Designing a minibinder against a Streptomyces canus protein

The target is an alcohol dehydrogenase catalytic domain-containing protein from Streptomyces canus.

Target sequence: MSTEHPHTQVWTQDRFGGPEVLVTKERPLPLPGDGEVLLRVRAVGVNASDWLARSGVAPSYGQPPFTLGRDVSGVVAVGAGVSRFRPGNEVFGMIGGGGCAVHVTAPAALTA

Starting minibinder sequence: MKVRVLISIGGSKSDFKEIKEVKDDLSPYETWIVVDKAIEEAEKNLTKEEVKQFVYIVFEIEDD

Modelled complex:
Amino acid sequence: MSTEHPHTQVWTQDRFGGPEVLVTKERPLPLPGDGEVLLRVRAVGVNASDWLARSGVAPSYGQPPFTLGRDVSGVVAVGAGVSRFRPGNEVFGMIGGGGCAVHVTAPAALTA
Amino acid sequence: MKVRVLISIGGSKSDFKEIKEVKDDLSPYETWIVVDKAIEEAEKNLTKEEVKQFVYIVFEIEDD
Repeated sequence: MSTEHPHTQVWTQDRFGGPEVLVTKERPLPLPGDGEVLLRVRAVGVNASDWLARSGVAPSYGQPPFTLGRDVSGVVAVGAGVSRFRPGNEVFGMIGGGGCAVHVTAPAALTA
Repeated sequence: MKVRVLISIGGSKSDFKEIKEVKDDLSPYETWIVVDKAIEEAEKNLTKEEVKQFVYIVFEIEDD
């Protein structure tokens, strides 16, 4: 059986610090679980809680590694059994992190 | 991953909005340098609490 594992790009950090800790890494495309969708991210918002988490001054993302970004908007690419959204729907909402990426998984409770 | 950086700065002490474009070949490091400079500029007219409240940054993500 031929399998092709598409990839995505993320901005990730392996340690706390200034802008120098952020790198682009290629990752396998994440698979949404039940009740989740895969988004192709169009925009991600960051505020003080995010840059303070990058520096470790207010480590609200926990310990590295992590990818910043909790305010996202994008286009649904895959919905794992989610009837509220179809591929192509535009949505926005809050997620737990990982929005500084080309793709991210998100709970289906997002707003259209 | 290529992004366009949009910076929104608002509030009662500073009602300005600055949009900055980042070249397609910038690293996340170089992009975040642009962000940190914008935060520093906002801090000239805003308190730290106001920066937390009013400074918001959007990365518009372009899929290659």

All structures and binding effects described here are computed, not measured.

The first mutant carries D36H, K52R, I57M and E60K, and its predicted affinity is severely compromised. In the binder's helix, Asp36 forms a salt bridge with target Arg54, whereas histidine offers a hydrogen bond without the negative charge. On the binder's third strand, Met57 keeps the backbone hydrogen bond to target Val46 but loses isoleucine's packing against that valine and target Trp51. Either change could be costly, and the starting design remains the current lead.

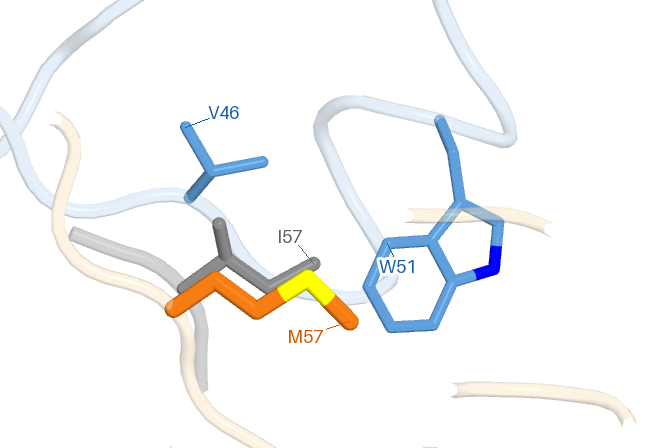
I57M beside target Val46 and Trp51, with the old side chain in gray, the new one in orange and target residues in blue. These views use one predicted model apiece and draw its polar contacts as dashes; a bond that most other predictions lack is treated as absent in the text.

With M1V, I57V, F59L and E60M in place, the binder is predicted to underperform the current lead. Its N-terminal Met1 lies against target Gln9, Trp11 and residues 100 to 102, a patch that valine hardly reaches. In the third strand, Val57 falls short of target Trp51, and Leu59 gives up phenylalanine's contacts with target Trp11, Val46 and Cys100. Met60 gains target Ala43, but the smaller side chains probably leave too much hydrophobic surface uncovered.

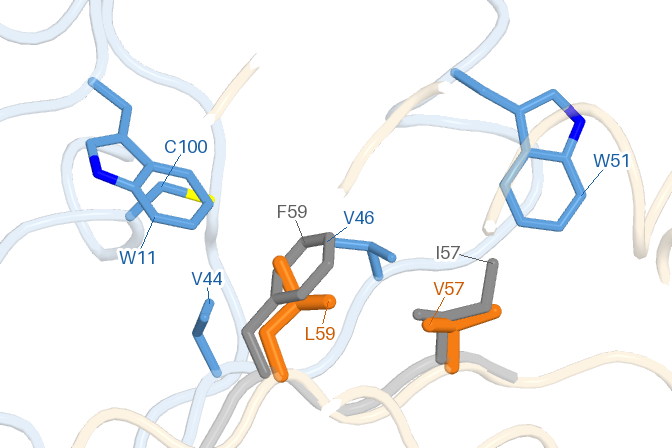
F59L and I57V with target Trp11, Val44, Val46, Trp51 and Cys100.

Combining S27T, Y29V, T31A and V34Y gives a predicted affinity gain. In the binder's helix, Tyr29 rests on target Pro19 and Glu20, while its valine replacement meets Pro19 and Leu22, a better match for a nonpolar side chain. Ala31 loses threonine's contact with target Trp11, and binder positions 27 and 34 make no lasting contact before or after. No single substitution can take the credit, and all four pass into the new lead.

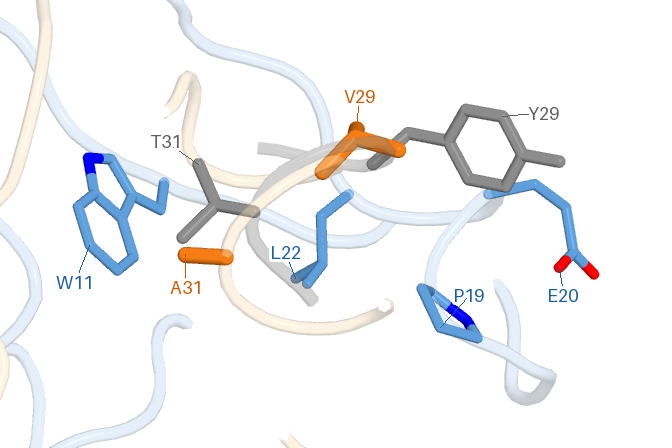
Y29V and T31A with target Trp11, Pro19, Glu20 and Leu22.

For M1A, D36Y, K52R and Y56N, the predicted outcome is a large loss of affinity. The binder's Tyr36 still touches target Pro19 but cannot form the salt bridge with Arg54. Its third-strand Tyr56 lies over target Gly45 and Val46 and hydrogen-bonds to Asp71, all of which asparagine gives up. Ala1 also covers less of the target than methionine, so several losses may be adding together.

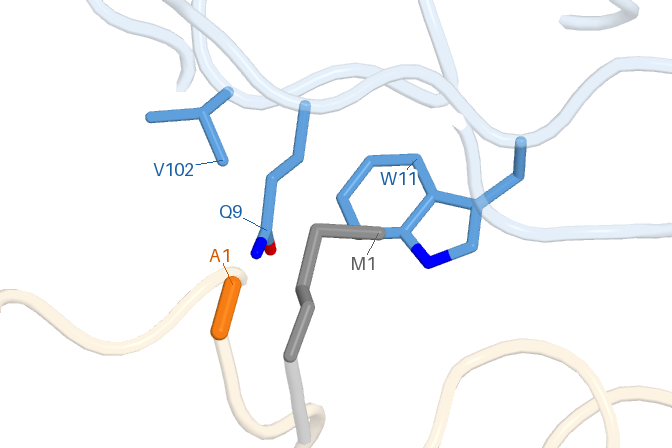
M1A with target Gln9, Trp11 and Val102.

The mutant modeled next has D36V, Y56T, I57S and F59L, and it appears to impair binding greatly. The binder's Ser57 and Leu59 keep their backbone hydrogen bonds to target Val46 and Val44, but serine loses isoleucine's packing and leucine misses target Trp11. Thr56 only grazes the target, and Val36 has no salt bridge. Backbone pairing seems insufficient when the side chains around it contribute so little.

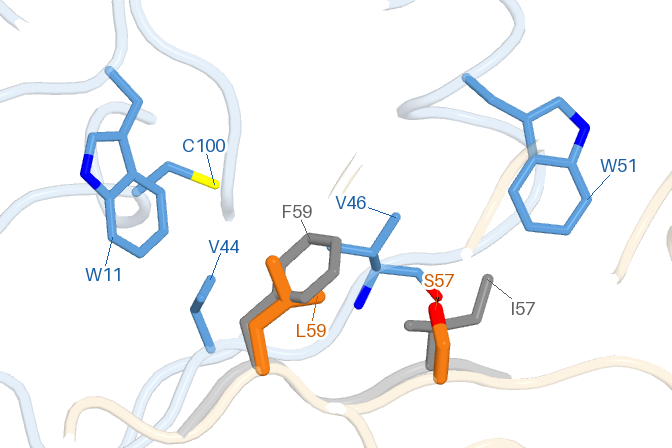
F59L and I57S with target Trp11, Val44, Val46, Trp51 and Cys100.

Against the current lead, a mutant with D36A, I39L, I57L and F59V is predicted to be far weaker. It has no reliable modeled pose, so its new contacts cannot be read. The substitutions remove the charge facing target Arg54, reshape two side chains that lie on target Trp51 and shrink the binder's Phe59. Leucine is as hydrophobic as isoleucine but branches differently, which may matter in a close fit.

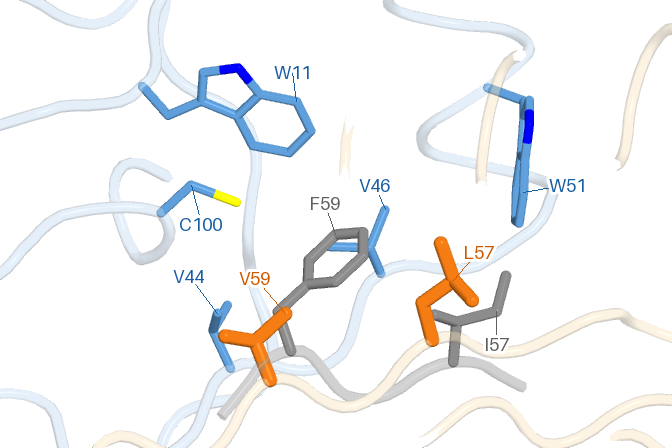
F59V and I57L with target Trp11, Val44, Val46, Trp51 and Cys100.

With P28E, W32E, E60H and D64F, predicted affinity is severely compromised. Again the placement of the binder is uncertain. In the lead's helix, Pro28 rests on target Trp11, and Trp32 sits among target Pro19, Leu22, Val46, Trp51 and Leu68. Glutamates would bring negative charges into these nonpolar surroundings, a likelier cause than the changes at the peripheral binder positions 60 and 64.

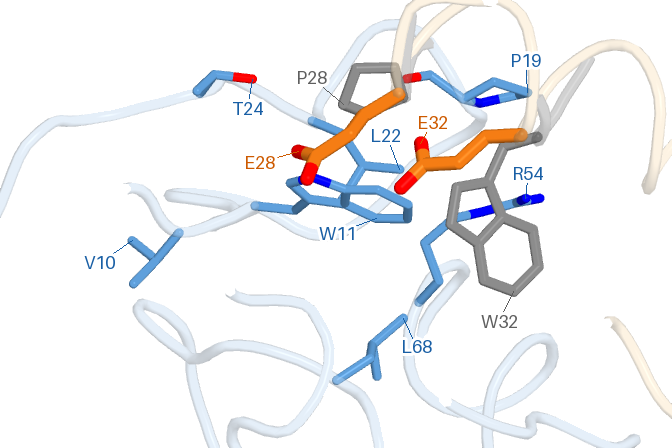
W32E and P28E, with the mutant laid onto the lead's pose, near target Trp11, Pro19, Leu22, Arg54 and Leu68.

Once F16G and V55W are in place, the binder is expected to fall short of the current lead. In its third strand, Trp55 extends valine's contact with target Trp51 to Asn47 and Ala48, but neighboring Tyr56 loses its hold on target Val46 and Asp71. Binder position 16 lies in a loop away from the target, where glycine could loosen the fold. A larger footprint at one position need not help the whole interface.

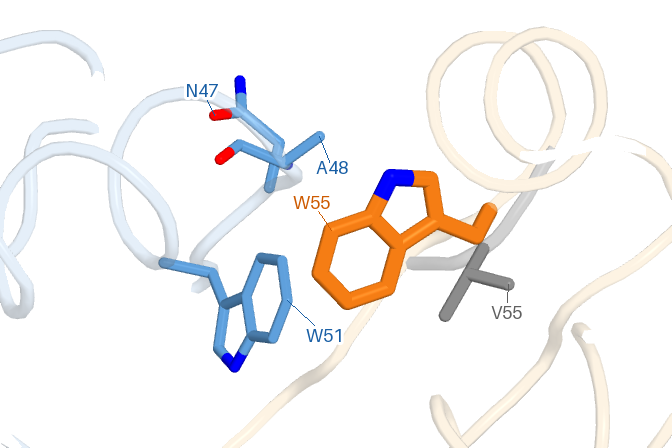
V55W with target Asn47, Ala48 and Trp51.

The set V29L, I33F, Y56E and I57Q is flagged for a large predicted affinity loss. The binder's Glu56 loses tyrosine's packing and its hydrogen bond to target Asp71, whose charge could repel it. Gln57 still reaches target Trp51 but no longer packs against Val46. In the helix, Phe33 adds a contact with target Glu20 while Leu29 sits loosely. Making the strand more polar is a plausible cause.

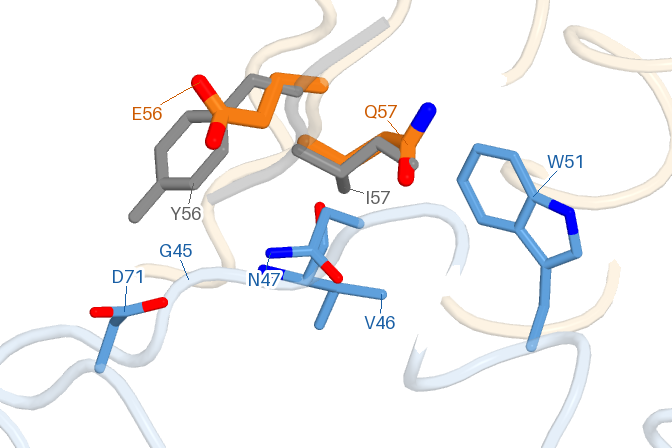
I57Q and Y56E with target Gly45, Val46, Asn47, Trp51 and Asp71.

For D15S with D63P, the predicted outcome is a gain of affinity. Both are binder loop positions: Asp63 only brushes target Val102, and neither new residue has a lasting target contact. The binder's Met1 picks up target Ala101 while its Val29 loses Leu22, which hardly explains the result. Less negative charge or a stiffer tail might help. Both substitutions join the lead.

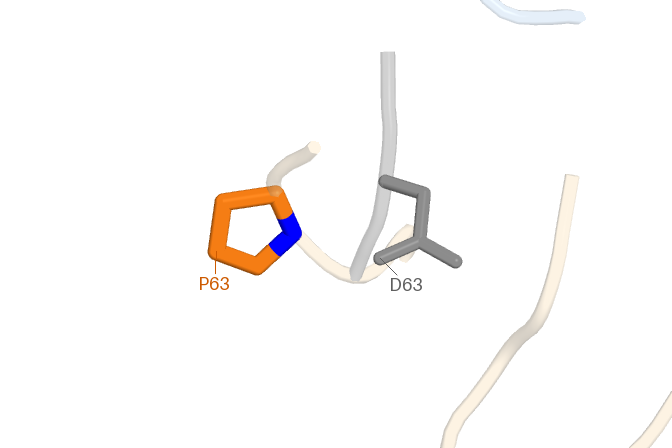
D63P, with no target residue near enough to be drawn.

Modeling M1F, W32F, D36L and Y56F suggests greatly impaired binding. The binder's Phe32 retains target Trp11 and Leu22 but loses tryptophan's reach to Pro19, Val46, Trp51, Arg54 and Leu68. Leu36 cannot form the salt bridge, Phe56 lacks the hydroxyl that bonds to target Asp71, and Phe1 shifts off target Trp11. Exchanging one aromatic residue for another does not necessarily preserve its job.

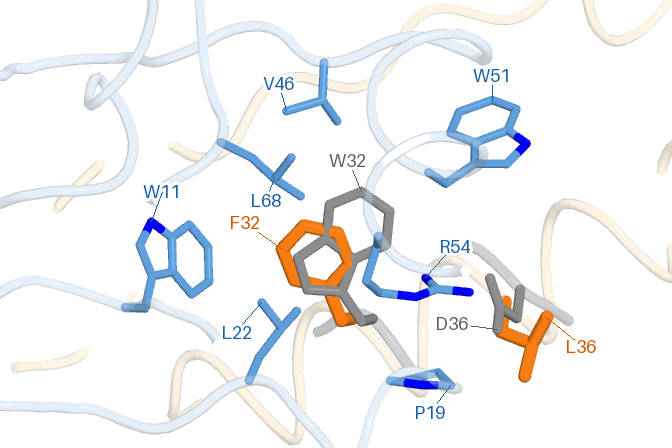
W32F and D36L with target Trp11, Pro19, Leu22, Val46, Trp51, Arg54 and Leu68.

Compared with the current lead, I33S with V55W is predicted to be much weaker. The binder's Ser33 still contacts target Pro19, as isoleucine does, but Trp55 only skims target Asn47 and Trp51, and binder Trp32 loses target Arg54. The bulky strand residue may fit poorly here, though these modest shifts do not fully explain so large a drop.

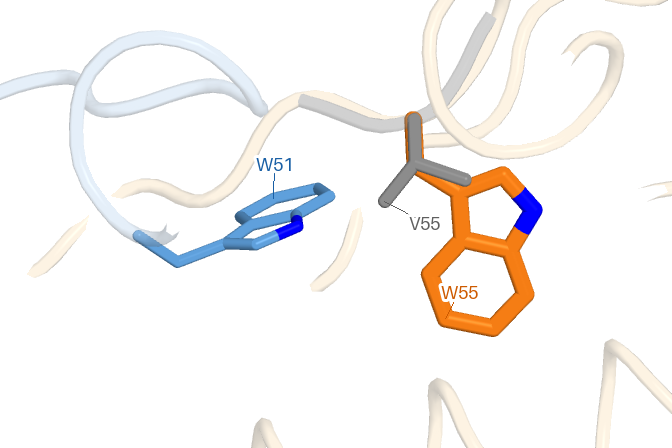
V55W beside target Trp51, in the mutant that also carries I33S.

For V22D with V55W, predicted affinity is again severely compromised. Position 22, in the binder's second strand, makes no lasting target contact as either residue, and Trp55 lies on target Trp51 just as valine does. The contacts offer no explanation, although the recurrence of V55W casts suspicion on it.

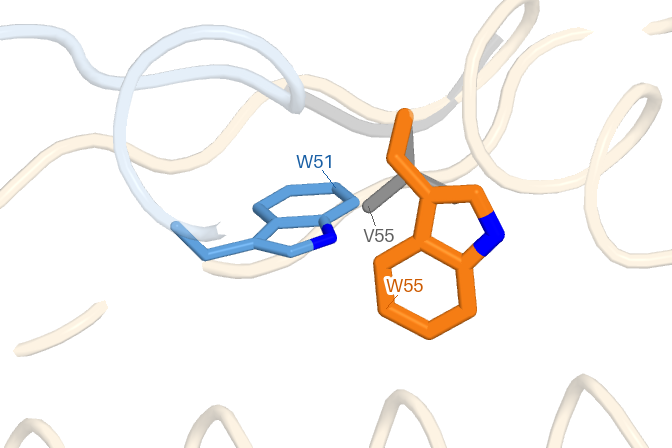
V55W beside target Trp51, in the mutant that also carries V22D.

With F54L and V55W in place, the modeled binder underperforms the current lead. Binder position 54 stays clear of the target, and Trp55 again reaches only target Trp51. Elsewhere, binder Val29 regains target Leu22, but Trp32 loses target Trp11 and Arg54, and Met1 loses target Ala101. The strand substitutions may be altering how the rest of the binder sits.

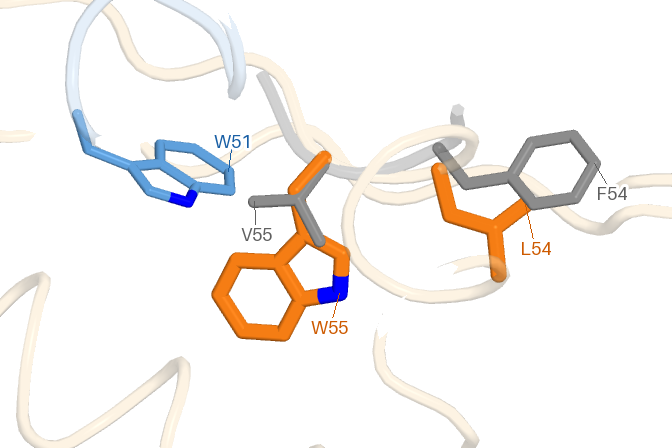
V55W and F54L near target Trp51.

The combination M1K, A31M, I39L and K52R draws a flag for a large predicted affinity loss. The binder's Met31, Leu39 and Arg52 keep their predecessors' target partners, Trp11, Trp51 and Ala48 respectively. Lys1, however, loses methionine's packing and its backbone hydrogen bond to target Gln9. A charged side chain probably suits this largely nonpolar patch poorly, and binder Trp32 also slips off target Trp11.

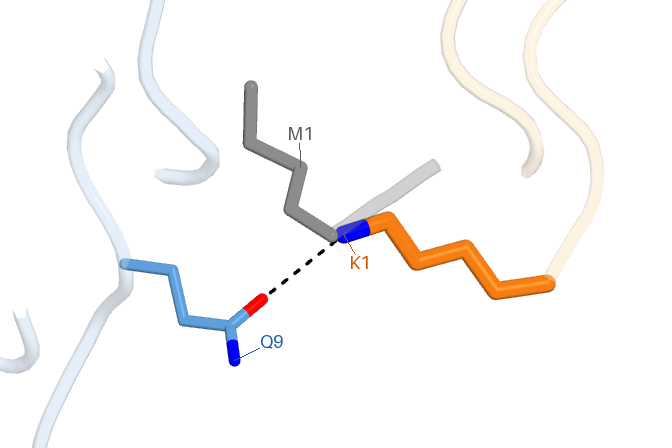
M1K near target Gln9, with the old binder laid onto the new pose.

For V3F, V29F, K52I and I57V, the prediction is a large loss of affinity. The binder's Val57 keeps target Val46 but, as before, misses Trp51, and Ile52 drops lysine's loop contact with target Ala48. Phe3 stays on target Trp11 and Phe29 reaches target Pro19 and Glu20, while binder Met1 loses its hydrogen bond to Gln9. The shorter strand residue and the added bulk near the N-terminus could both contribute.

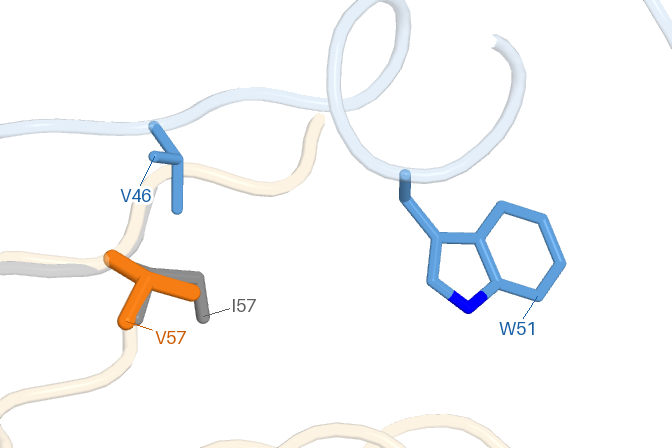
I57V with target Val46 and Trp51.

Modeled together, V22D, D25A, I33S and K52I appear to enhance binding. None of the new residues makes a firm contact: Ser33 only grazes target Pro19, and Ile52 leaves target Ala48. Instead, the binder's Pro28 gains target Leu22 and Val23, and its Val35 meets target Trp51 as its Val51 and Val55 withdraw. The helix may be seating better. All four enter the lead, although three appeared earlier in losing mutants, a reminder that a group's outcome does not judge each member.

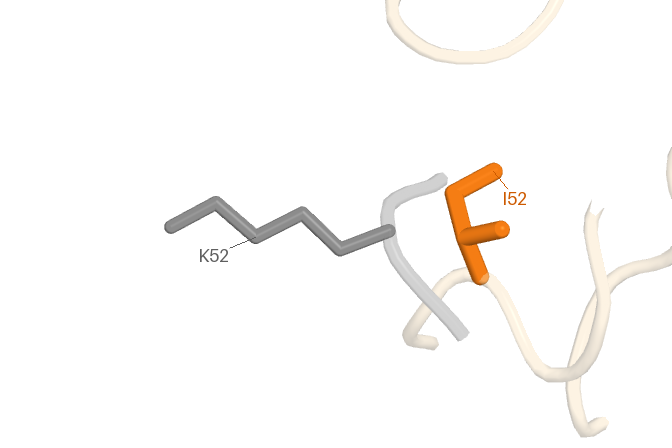
K52I, with the old binder laid onto the new pose and no target residue near enough to be drawn.

Against the current lead, P28G, S33A, E43R and Q53P together are predicted to be far weaker. The binder's Pro28 fits against target Trp11, Leu22 and Val23, whereas glycine makes only glancing contact and adds flexibility. Pro53 could distort the third strand, where Ile57 loses target Trp51. Ala33 and Arg43 contribute little contact, and the new contacts of binder Trp32 with target Asp50 and Arg54 apparently do not compensate.

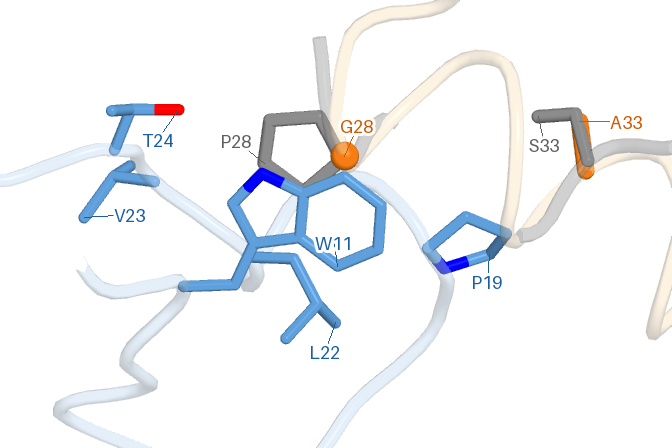
P28G and S33A with target Trp11, Pro19, Leu22, Val23 and Thr24.

With D24I and V55W, predicted affinity is essentially unaltered. Binder position 24 stays away from the target. Trp55 now hydrogen-bonds to the backbone of target Val46 and lies against Asn47, Ala48 and Trp51, but binder Val35 and Ile57 both lose that tryptophan. Gains and losses may cancel, suggesting that the effect of V55W depends on its surroundings. The lead is unchanged.

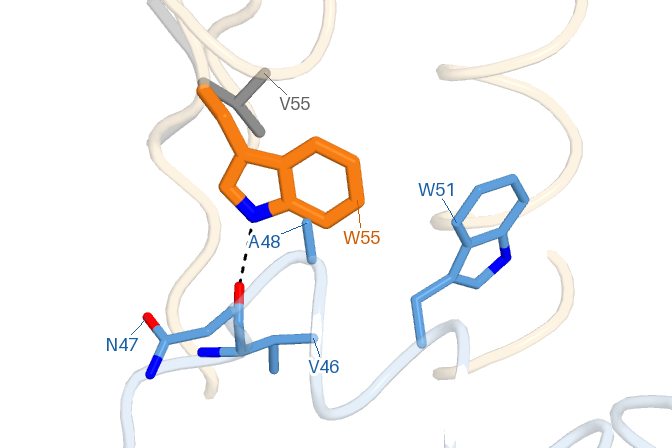
V55W with target Val46, Asn47, Ala48 and Trp51.

The best design overall therefore carries D15S, V22D, D25A, S27T, Y29V, T31A, I33S, V34Y, K52I and D63P. It is predicted to bind far better than the starting design, with a confidently modeled interface.

Final sequence: MKVRVLISIGGSKSSFKEIKEDKDALTPVEAWSYVDKAIEEAEKNLTKEEVIQFVYIVFEIEPD

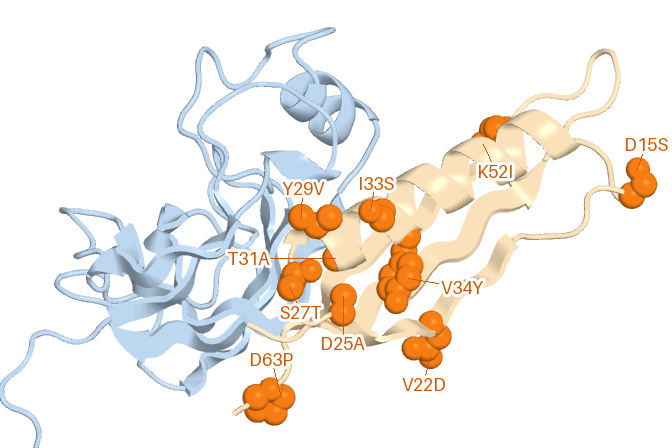
The final complex, with the target in pale blue, the binder in pale orange and side chains that differ from the start as orange spheres.

For this target, the predictions favor a helix and a strand that together cover the hydrophobic surface around its Trp11, Val46 and Trp51. The binder's helix needs a compact, rigid Pro28 against target Trp11, Leu22 and Val23, a large Trp32 spanning the patch, and an acidic Asp36 opposite target Arg54. Aliphatic Val35 and Ile39 cover target Trp51. The binder's strand pairs through the backbones of Ile57, Phe59 and Ile61 with target Val46, Val44 and Arg42, and does best with a branched isoleucine at 57 and an aromatic ring at 59. At the binder's N-terminus, a flexible, nonpolar Met1 and a small Val3 pack against target Trp11. Binder Tyr56 is also worth retaining, since every mutant replacing it is predicted to be far weaker, though it is not among the final design's main contacts.

The predictions argue against shrinking these anchors, putting charges on the nonpolar patches or removing the salt bridge, and no mutant with tryptophan at binder position 55 improves on its lead. The predicted gains come from substitutions at the rim of the interface or away from it, with the central residues intact. Because the substitutions always come in groups, these preferences are inferences from recurring patterns.